Researcher: The target is an NYN domain-containing protein from unclassified Caudoviricetes, possibly just one domain of it: MKDYINTSHGNAVIERPREDAQNARVYVSLDSDLAILMPQVERLARERGVISILIETRTTRLEIPSLTELGYTYVRSKPNNKVLMAKILK

The starting minibinder is: MSEEEERRAAMRRIIEFLEQLAPERSTEDLYELKRWFTRDEDGEEFDAEVVEELERILDRMIRERDAA

Computed backbone of the complex, before any changes:
């Protein structure tokens, strides 16, 4: 299941493994303005019944500080300079 | 920090996250989260022993939730 958000501040995909899933993986386009984009992503995710979001991003991008300010928690590093971050929506 | 210390820190963060969710989530959703935390798109996982320990901890969390 995929939901799309396309704005002038960036694009996002909300991917759920099932229609009733409460976990979503979120992908965001390069150079997105996360402070503007992510609240919209989170609003749509809540409308779909999602209560936790997982984001995988690369450590070479400046998105990590922005996501931290938005309430995302660093979970672990992955191969290929990737980082997994997660947030519980409430 | 050593590789082992980093893996243990990651495991603690995953456990903490799952504990916050266990009262409100289905068993299927909790195992899906464990899988997402421990695998990447290339199919690599944490060390098998770490993954097994996380599974035991998650099973315990679910049993305790269901018994309450």
């Amino acid at each position: 299941m995929k939901d799309y958000i396309n704005t002038s501040h960036g694009n996002a995909v909300i991917e759920r493994p099932r229609e009733d899933a409460q976990n979503a993986r979120v992908y965001v386009s390069l150079d997105s303005d996360l402070a503007i984009l992510m609240p919209q992503v989170e609003r749509l995710a809540r409308e779909r019944g999602v209560i936790s979001i997982l984001i995988e991003t690369r450590t070479t991008r400046l998105e990590i500080p922005s996501l931290t300010e938005l309430g995302y928690t660093y979970v672990r590093s992955k191969p290929n300079n990737k980082v997994l971050m997660a947030k519980i929506l409430k | 920090m050593s590789e082992e210390e980093e893996r243990r820190a990651a495991m603690r963060r995953i456990i903490e996250f799952l504990e916050q969710l266990a009262p409100e989530r289905s068993t299927e959703d909790l195992y899906e989260l464990k899988r997402w935390f421990t695998r990447d798109e290339d199919g690599e996982e944490f060390d098998a022993e770490v993954v097994e320990e996380l599974e035991r901890i998650l099973d315990r969390m679910i049993r305790e939730r269901d018994a309450a």

What is the site like?

Modeller: It is a stretch of target strands bearing hydrophobic residues such as Leu54, Val75, Leu84 and Ile88, with charged and polar residues on the strands and nearby loops. Every structure and binding outcome here comes from computation, and nothing is measured.

Researcher: The starting design, our first incumbent, has no reliable pose, so its contacts are unknown. What's the likely effect of Ala10→Gly, Leu33→Met and Glu41→Lys in the binder?

Modeller: Likely a loss in binding. The variant also lacks a reliable pose. Glycine may loosen the first helix, but its effect can't be separated from the others.

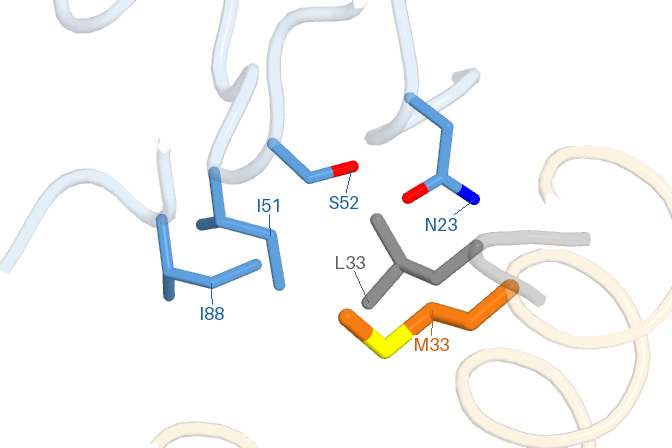
Leu33→Met near target Asn23, Ile51, Ser52 and Ile88, with the old binder laid onto the new pose, the old side chain gray, the new orange and target residues blue. Here and below, any dashes link polar atoms that lie close in one sampled model; the text follows the consensus of the predictions, so the two can differ.

Researcher: I'm worried Arg13→Ile and Phe37→Trp, in the first and second helices, might wreck binding. Should I be?

Modeller: Yes, binding is predicted to worsen. The added hydrophobic bulk yields no dependable pose, so contacts can't say why.

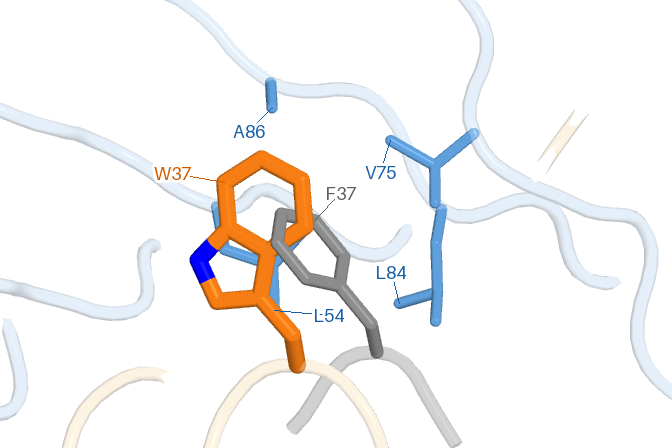
Phe37→Trp beside target Leu54, Val75, Leu84 and Ala86.

Researcher: Is Leu21→Met alone, in the first helix, likely to hurt the interaction?

Modeller: Yes, it likely hurts. A branched side chain becomes a more flexible one, but with the placement still uncertain, the cause is unclear.

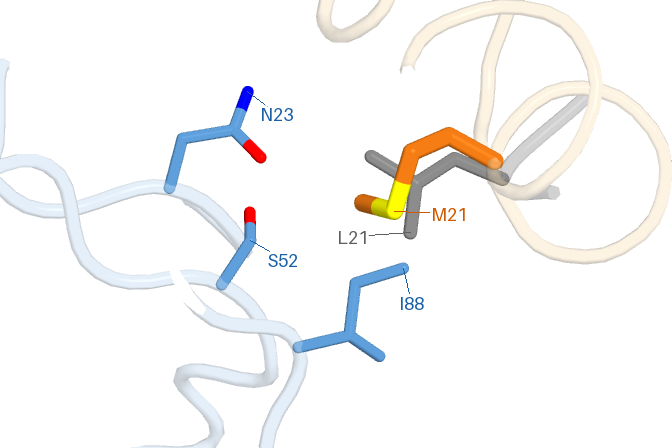
Leu21→Met beside target Asn23, Ser52 and Ile88.

Researcher: With Glu6→Thr and Phe17→Val in the first helix, and Ser26→Tyr in the following loop, would the complex be more or less stable?

Modeller: Less stable, by prediction, and still without a settled pose. Threonine and valine branch close to the backbone, which may suit the helix poorly.

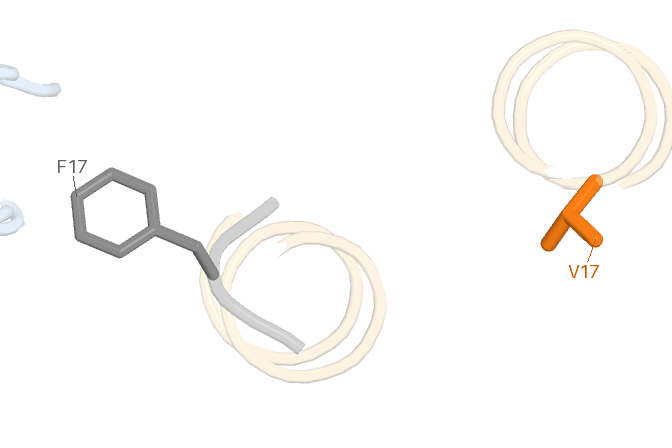
Phe17→Val, with the old binder laid onto the new pose and no target residue near enough to draw.

Researcher: How do Leu21→His and the loop mutation Arg39→Asp alter the interaction?

Modeller: They leave the predicted interaction about the same, and the incumbent stays. Neither design docks convincingly, so this says little about what those positions tolerate.

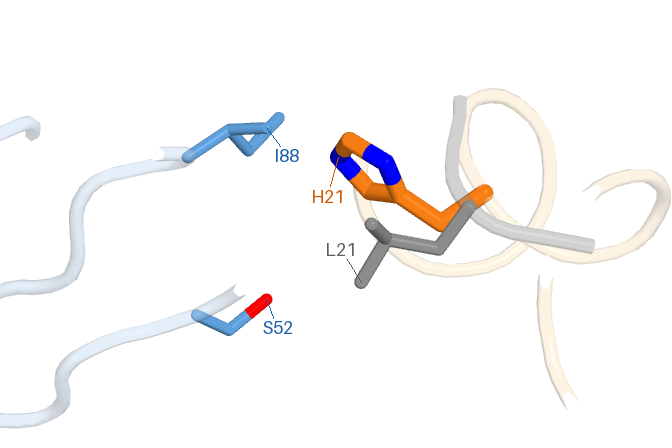
Leu21→His beside target Ser52 and Ile88.

Researcher: What's the likely effect of Ser26→Arg and Phe37→Met, again with no known contacts beforehand?

Modeller: Likely a gain in binding, and this becomes the incumbent, with a confident pose. Binder Arg26 forms a salt bridge with target Asp20 and hydrogen-bonds to its backbone, despite lying near target Arg18. Binder Met37 rests against target Val75 and Leu84, and its backbone bonds to target Arg76. Charge pairing may anchor the loop while flexible methionine fits the hydrophobic patch, though neither mutation is isolated.

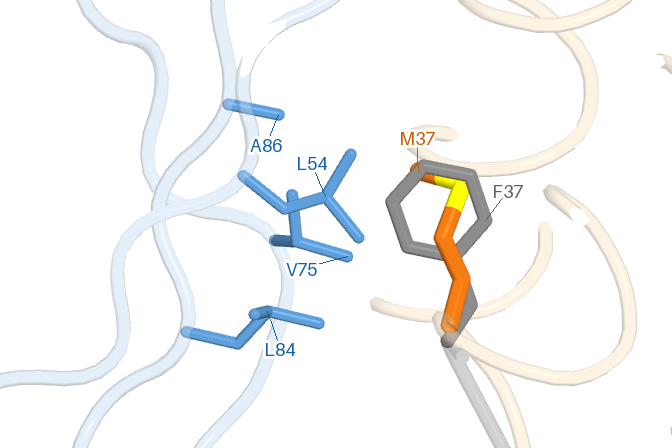
Phe37→Met beside target Leu54, Val75, Leu84 and Ala86.

Researcher: Next come Arg13→His, Gln20→Lys and Phe46→Leu. Binder Arg13 lies against target Tyr74 and Val75 and bonds to their backbones, while the glutamine touches target Ile88 and the phenylalanine target Arg76. Should I worry?

Modeller: Yes, binding is predicted to worsen, and the pose becomes uncertain. Histidine may be too short for arginine's hydrogen bonds, but all three mutations change contacting residues.

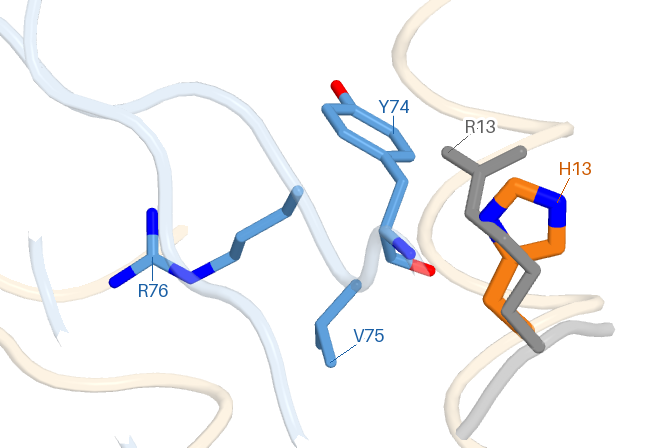
Arg13→His beside target Tyr74, Val75 and Arg76.

Researcher: Are Ile14→Lys, Glu28→Val and Glu41→Leu likely to hurt? The isoleucine touches target Val75, and the glutamates pair with target Arg18 and Lys82 respectively, though each also sits near an acidic target residue.

Modeller: Yes, they likely hurt a great deal, and no reliable pose survives. Removing two salt bridges while putting a charge against valine could explain it.

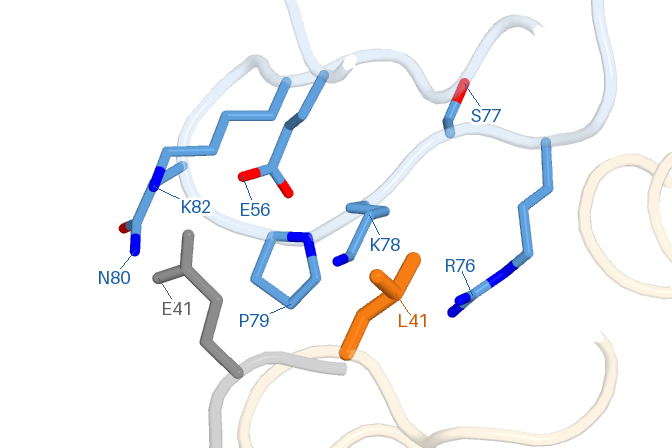
Glu41→Leu near target Glu56, Arg76, Pro79 and Lys82, with the variant laid onto the earlier pose.

Researcher: Arg26→Ser and Phe46→Gly replace the partners of target Asp20 and Arg76. Would the complex be more or less stable?

Modeller: Less stable in the prediction, with no trustworthy pose. Serine can't form the salt bridge and glycine has no side chain to pack, so either could be responsible.

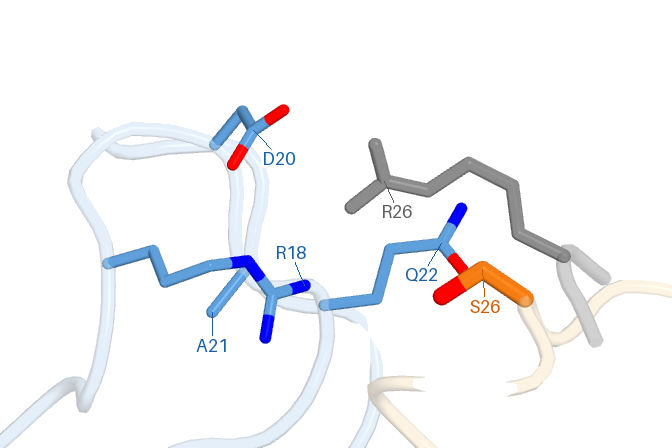
Arg26→Ser beside target Arg18, Asp20, Ala21 and Gln22.

Researcher: Binder Glu24 sits in a loop without a steady target contact. How does Glu24→Ile alter the interaction?

Modeller: The modelled interaction is essentially unaltered, so the mutation isn't kept. The isoleucine meets target Ile51, but binder Arg25 loses that same contact. Other gains, including binder Phe17 against target Thr73, come as binder Arg13 lets go of target Val75. These exchanges may cancel.

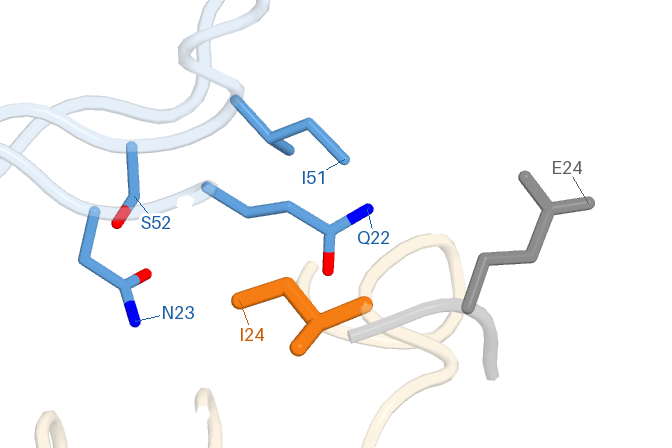
Glu24→Ile near target Gln22, Asn23, Ile51 and Ser52, with the old binder laid onto the new pose.

Researcher: What's the likely effect of Ser2→Thr, Arg25→Ala and Glu45→Pro? Of these loop residues, only the arginine has a steady contact, with target Ile51.

Modeller: Likely a large gain in binding, and all three join the incumbent. The threonine has no steady contact, the alanine only grazes target Gln22 and Ile51, and the proline brushes target Arg76. However, binder Leu21 now meets target Ile51 and Ser52, and binder Arg26's backbone bonds to target Gln22. The smaller alanine may let its neighbours settle closer, and proline may stiffen its loop, but the credit can't be divided.

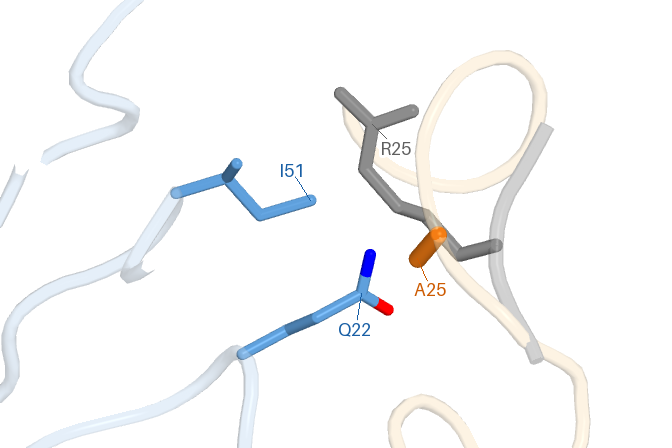
Arg25→Ala beside target Gln22 and Ile51.

Researcher: Should I worry about Glu24→Ala, Arg26→Asn and Phe46→Asn? The glutamate only skims the target, the arginine holds target Asp20 and Gln22, and the phenylalanine leans on target Arg76.

Modeller: Yes, binding is predicted to worsen sharply. Binder Ala24 gains a backbone bond to target Gln22, and binder Asn46 meets target Ser77, Lys78 and Pro79. But binder Asn26 hardly reaches the target, and binder Arg13 loses contacts with target Tyr74 and Val75. The new contacts apparently can't replace the old anchors.

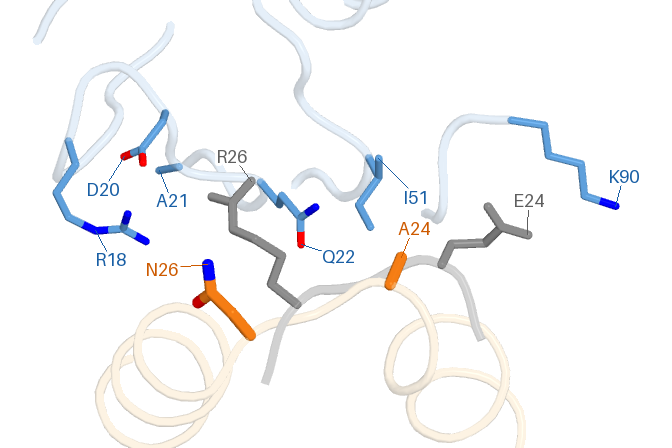
Arg26→Asn and Glu24→Ala near target Arg18, Asp20, Gln22, Ile51 and Lys90.

Researcher: Is Ala22→Leu likely to hurt? That alanine, in the binder's first helix, has no steady target contact.

Modeller: No, it is predicted to help, and it is carried forward. Leucine has no steady contact either, and binder Arg13 loses its packing against target Val75, so the contacts don't explain the gain. Leucine might improve packing within the binder.

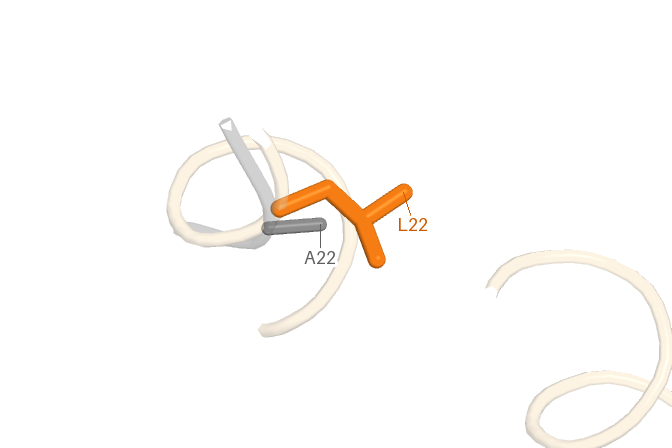
Ala22→Leu, with no target residue near enough to draw.

Researcher: Would Arg26→Ser with Asp59→Glu make the complex more or less stable? The arginine still holds target Asp20 and Gln22, while the aspartate, in the third helix, has no lasting target contact.

Modeller: Less stable, as modelled. Serine keeps the backbone bond to target Gln22 but loses the packing there and both links to target Asp20. That seems the likelier cause, since the other mutation is conservative and stays off the interface.

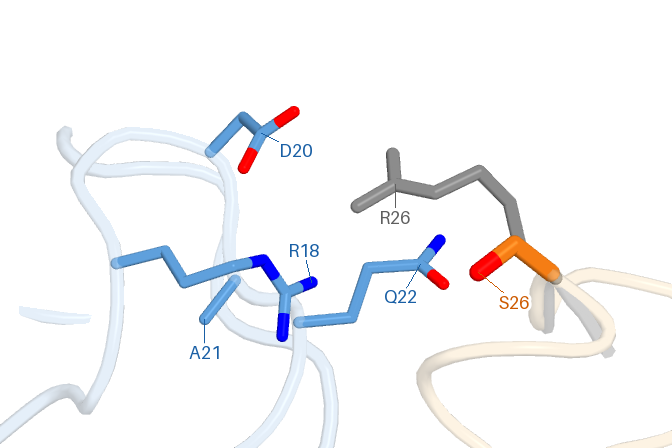
Arg26→Ser beside target Arg18, Asp20, Ala21 and Gln22.

Researcher: How do Ile14→Arg and Asp29→Ala alter the interaction? The isoleucine touches target Val75, and the aspartate pairs with target Arg18 and bonds to target Gln22 and Asn23.

Modeller: The predicted interaction is greatly diminished. Arginine bonds to the backbone of target Val75 instead of packing there, and alanine keeps only the backbone bond to target Asn23. Binder Met37 also loses target Leu84, and binder Asp40 its salt bridge with target Arg76. Lost packing and lost charge pairing probably both contribute.

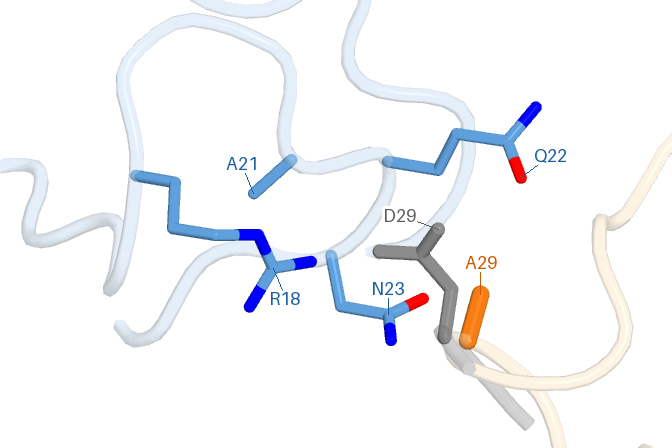
Asp29→Ala beside target Arg18, Ala21, Gln22 and Asn23.

Researcher: What's the likely effect of Ala25→Met, Arg26→Ser and Phe46→Asp? The alanine grazes target Gln22 and Ile51, the arginine grips target Asp20 and Gln22, and the phenylalanine touches target Arg76.

Modeller: Likely a large loss in binding. Methionine lies against target Gln22, Asn23 and Ile51, serine bonds to target Gln22, and aspartate pairs with target Arg76. Yet the links to target Asp20 vanish, along with hydrogen bonds from binder Asp29, Glu32 and Arg39. A new salt bridge seems insufficient when the surrounding network frays.

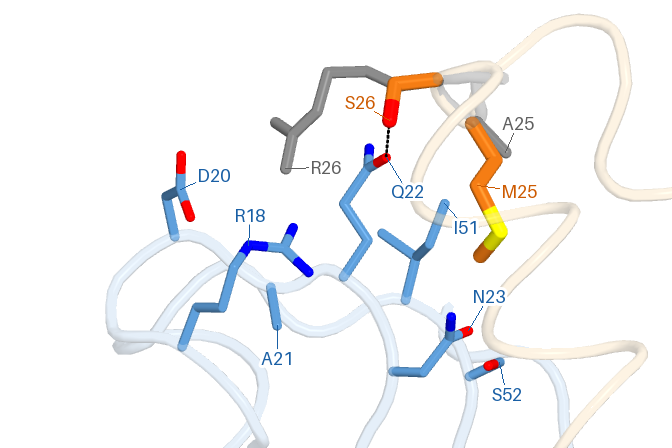
Arg26→Ser and Ala25→Met near target Arg18, Asp20, Gln22, Asn23 and Ile51.

Researcher: This step combines Arg26→Tyr and Asp40→Glu. The arginine has those same contacts, and the aspartate pairs with target Arg76 and touches target Pro79. Should I be worried?

Modeller: Yes, binding is expected to worsen. Glutamate preserves both of aspartate's contacts, while tyrosine keeps target Gln22 but loses target Asp20. That suggests bulk can't substitute for arginine's charge and hydrogen bonding.

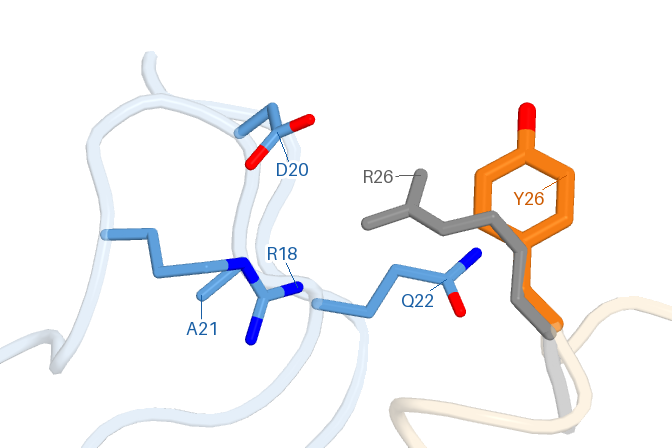
Arg26→Tyr beside target Arg18, Asp20, Ala21 and Gln22.

Researcher: Are Glu24→Gln and Glu32→Gln likely to hurt? The first glutamate's backbone bonds to target Gln22, and the second pairs with target Arg18 and bonds to target Asn23.

Modeller: No, the predicted interaction stays about the same, and the incumbent remains. Both hydrogen bonds persist, and the glutamines touch target Ile51 and Pro17 respectively. The lost salt bridge may be dispensable because binder Glu28 and Asp29 also pair with target Arg18.

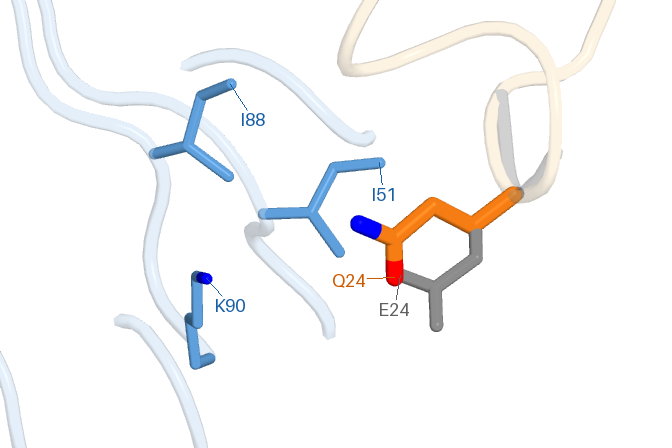
Glu24→Gln beside target Ile51, Ile88 and Lys90.

Researcher: With Leu21→Lys, Arg26→Glu and Glu28→Ile, would the complex be more or less stable? The leucine touches target Ile51 and Ile88, the arginine pairs with target Asp20, and the glutamate with target Arg18.

Modeller: Far less stable, by prediction, with no dependable pose. Plausibly, lysine suits the hydrophobic patch poorly, glutamate repels target Asp20, and isoleucine forfeits a salt bridge.

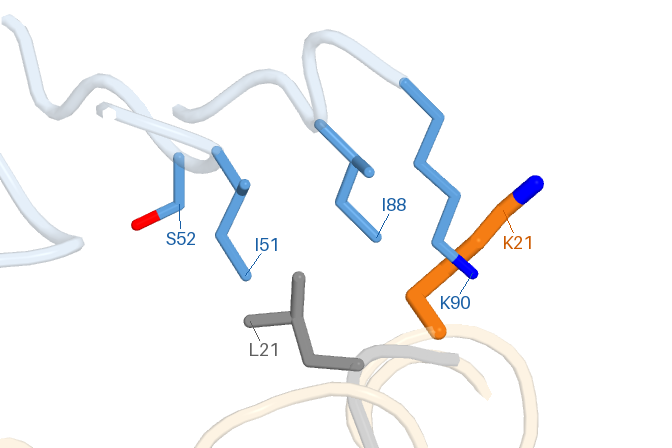
Leu21→Lys near target Ile51, Ser52, Ile88 and Lys90, with the variant laid onto the earlier pose.

Researcher: Which design comes out best overall?

Modeller: The one carrying Ser2→Thr, Ala22→Leu, Arg25→Ala, Ser26→Arg, Phe37→Met and Glu45→Pro. It has a confidently modelled interface and is predicted to bind far better than the start: MTEEEERRAAMRRIIEFLEQLLPEARTEDLYELKRWMTRDEDGEPFDAEVVEELERILDRMIRERDAA

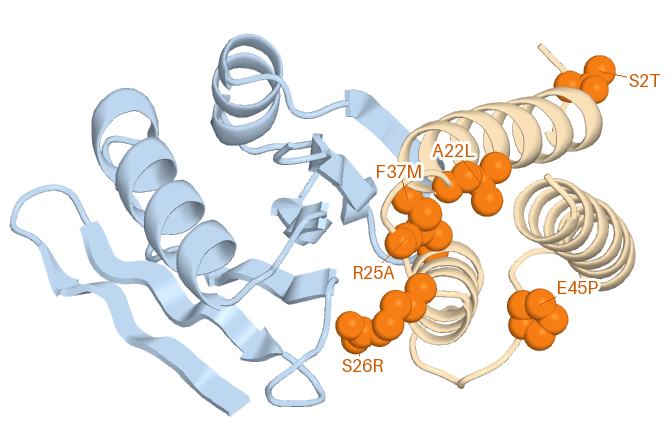
The final complex, with the target pale blue, the binder pale orange and side chains that differ from the start as orange spheres.

Researcher: What does this target want from a binder?

Modeller: The predictions favor hydrophobic side chains across its strands. Binder Ile14 and Met37 cover target Val75, binder Phe17 and Leu21 meet target Ile88, and binder Leu33 and Trp36 cover target Leu54. Alongside them, binder Arg13 bonds to the backbone of target Val75.

Around that patch, they favor complementary charges: binder Arg26 for target Asp20, binder Glu28 and Asp29 for target Arg18, and binder Asp40 and Glu41 for target Arg76 and Lys82. Binder Phe46 adds an aromatic ring against target Arg76. Every variant replacing binder Arg26 fares worse, though each carries other mutations too.

Elsewhere on the binder, they favor Leu22 and, as a group, Thr2, Ala25 and Pro45, while tolerating isoleucine or glutamine at position 24 and glutamine at 32. They argue against charges at binder positions 14 and 21, against stripping the acids from 28 and 29, and against trading established anchors for extra contacts.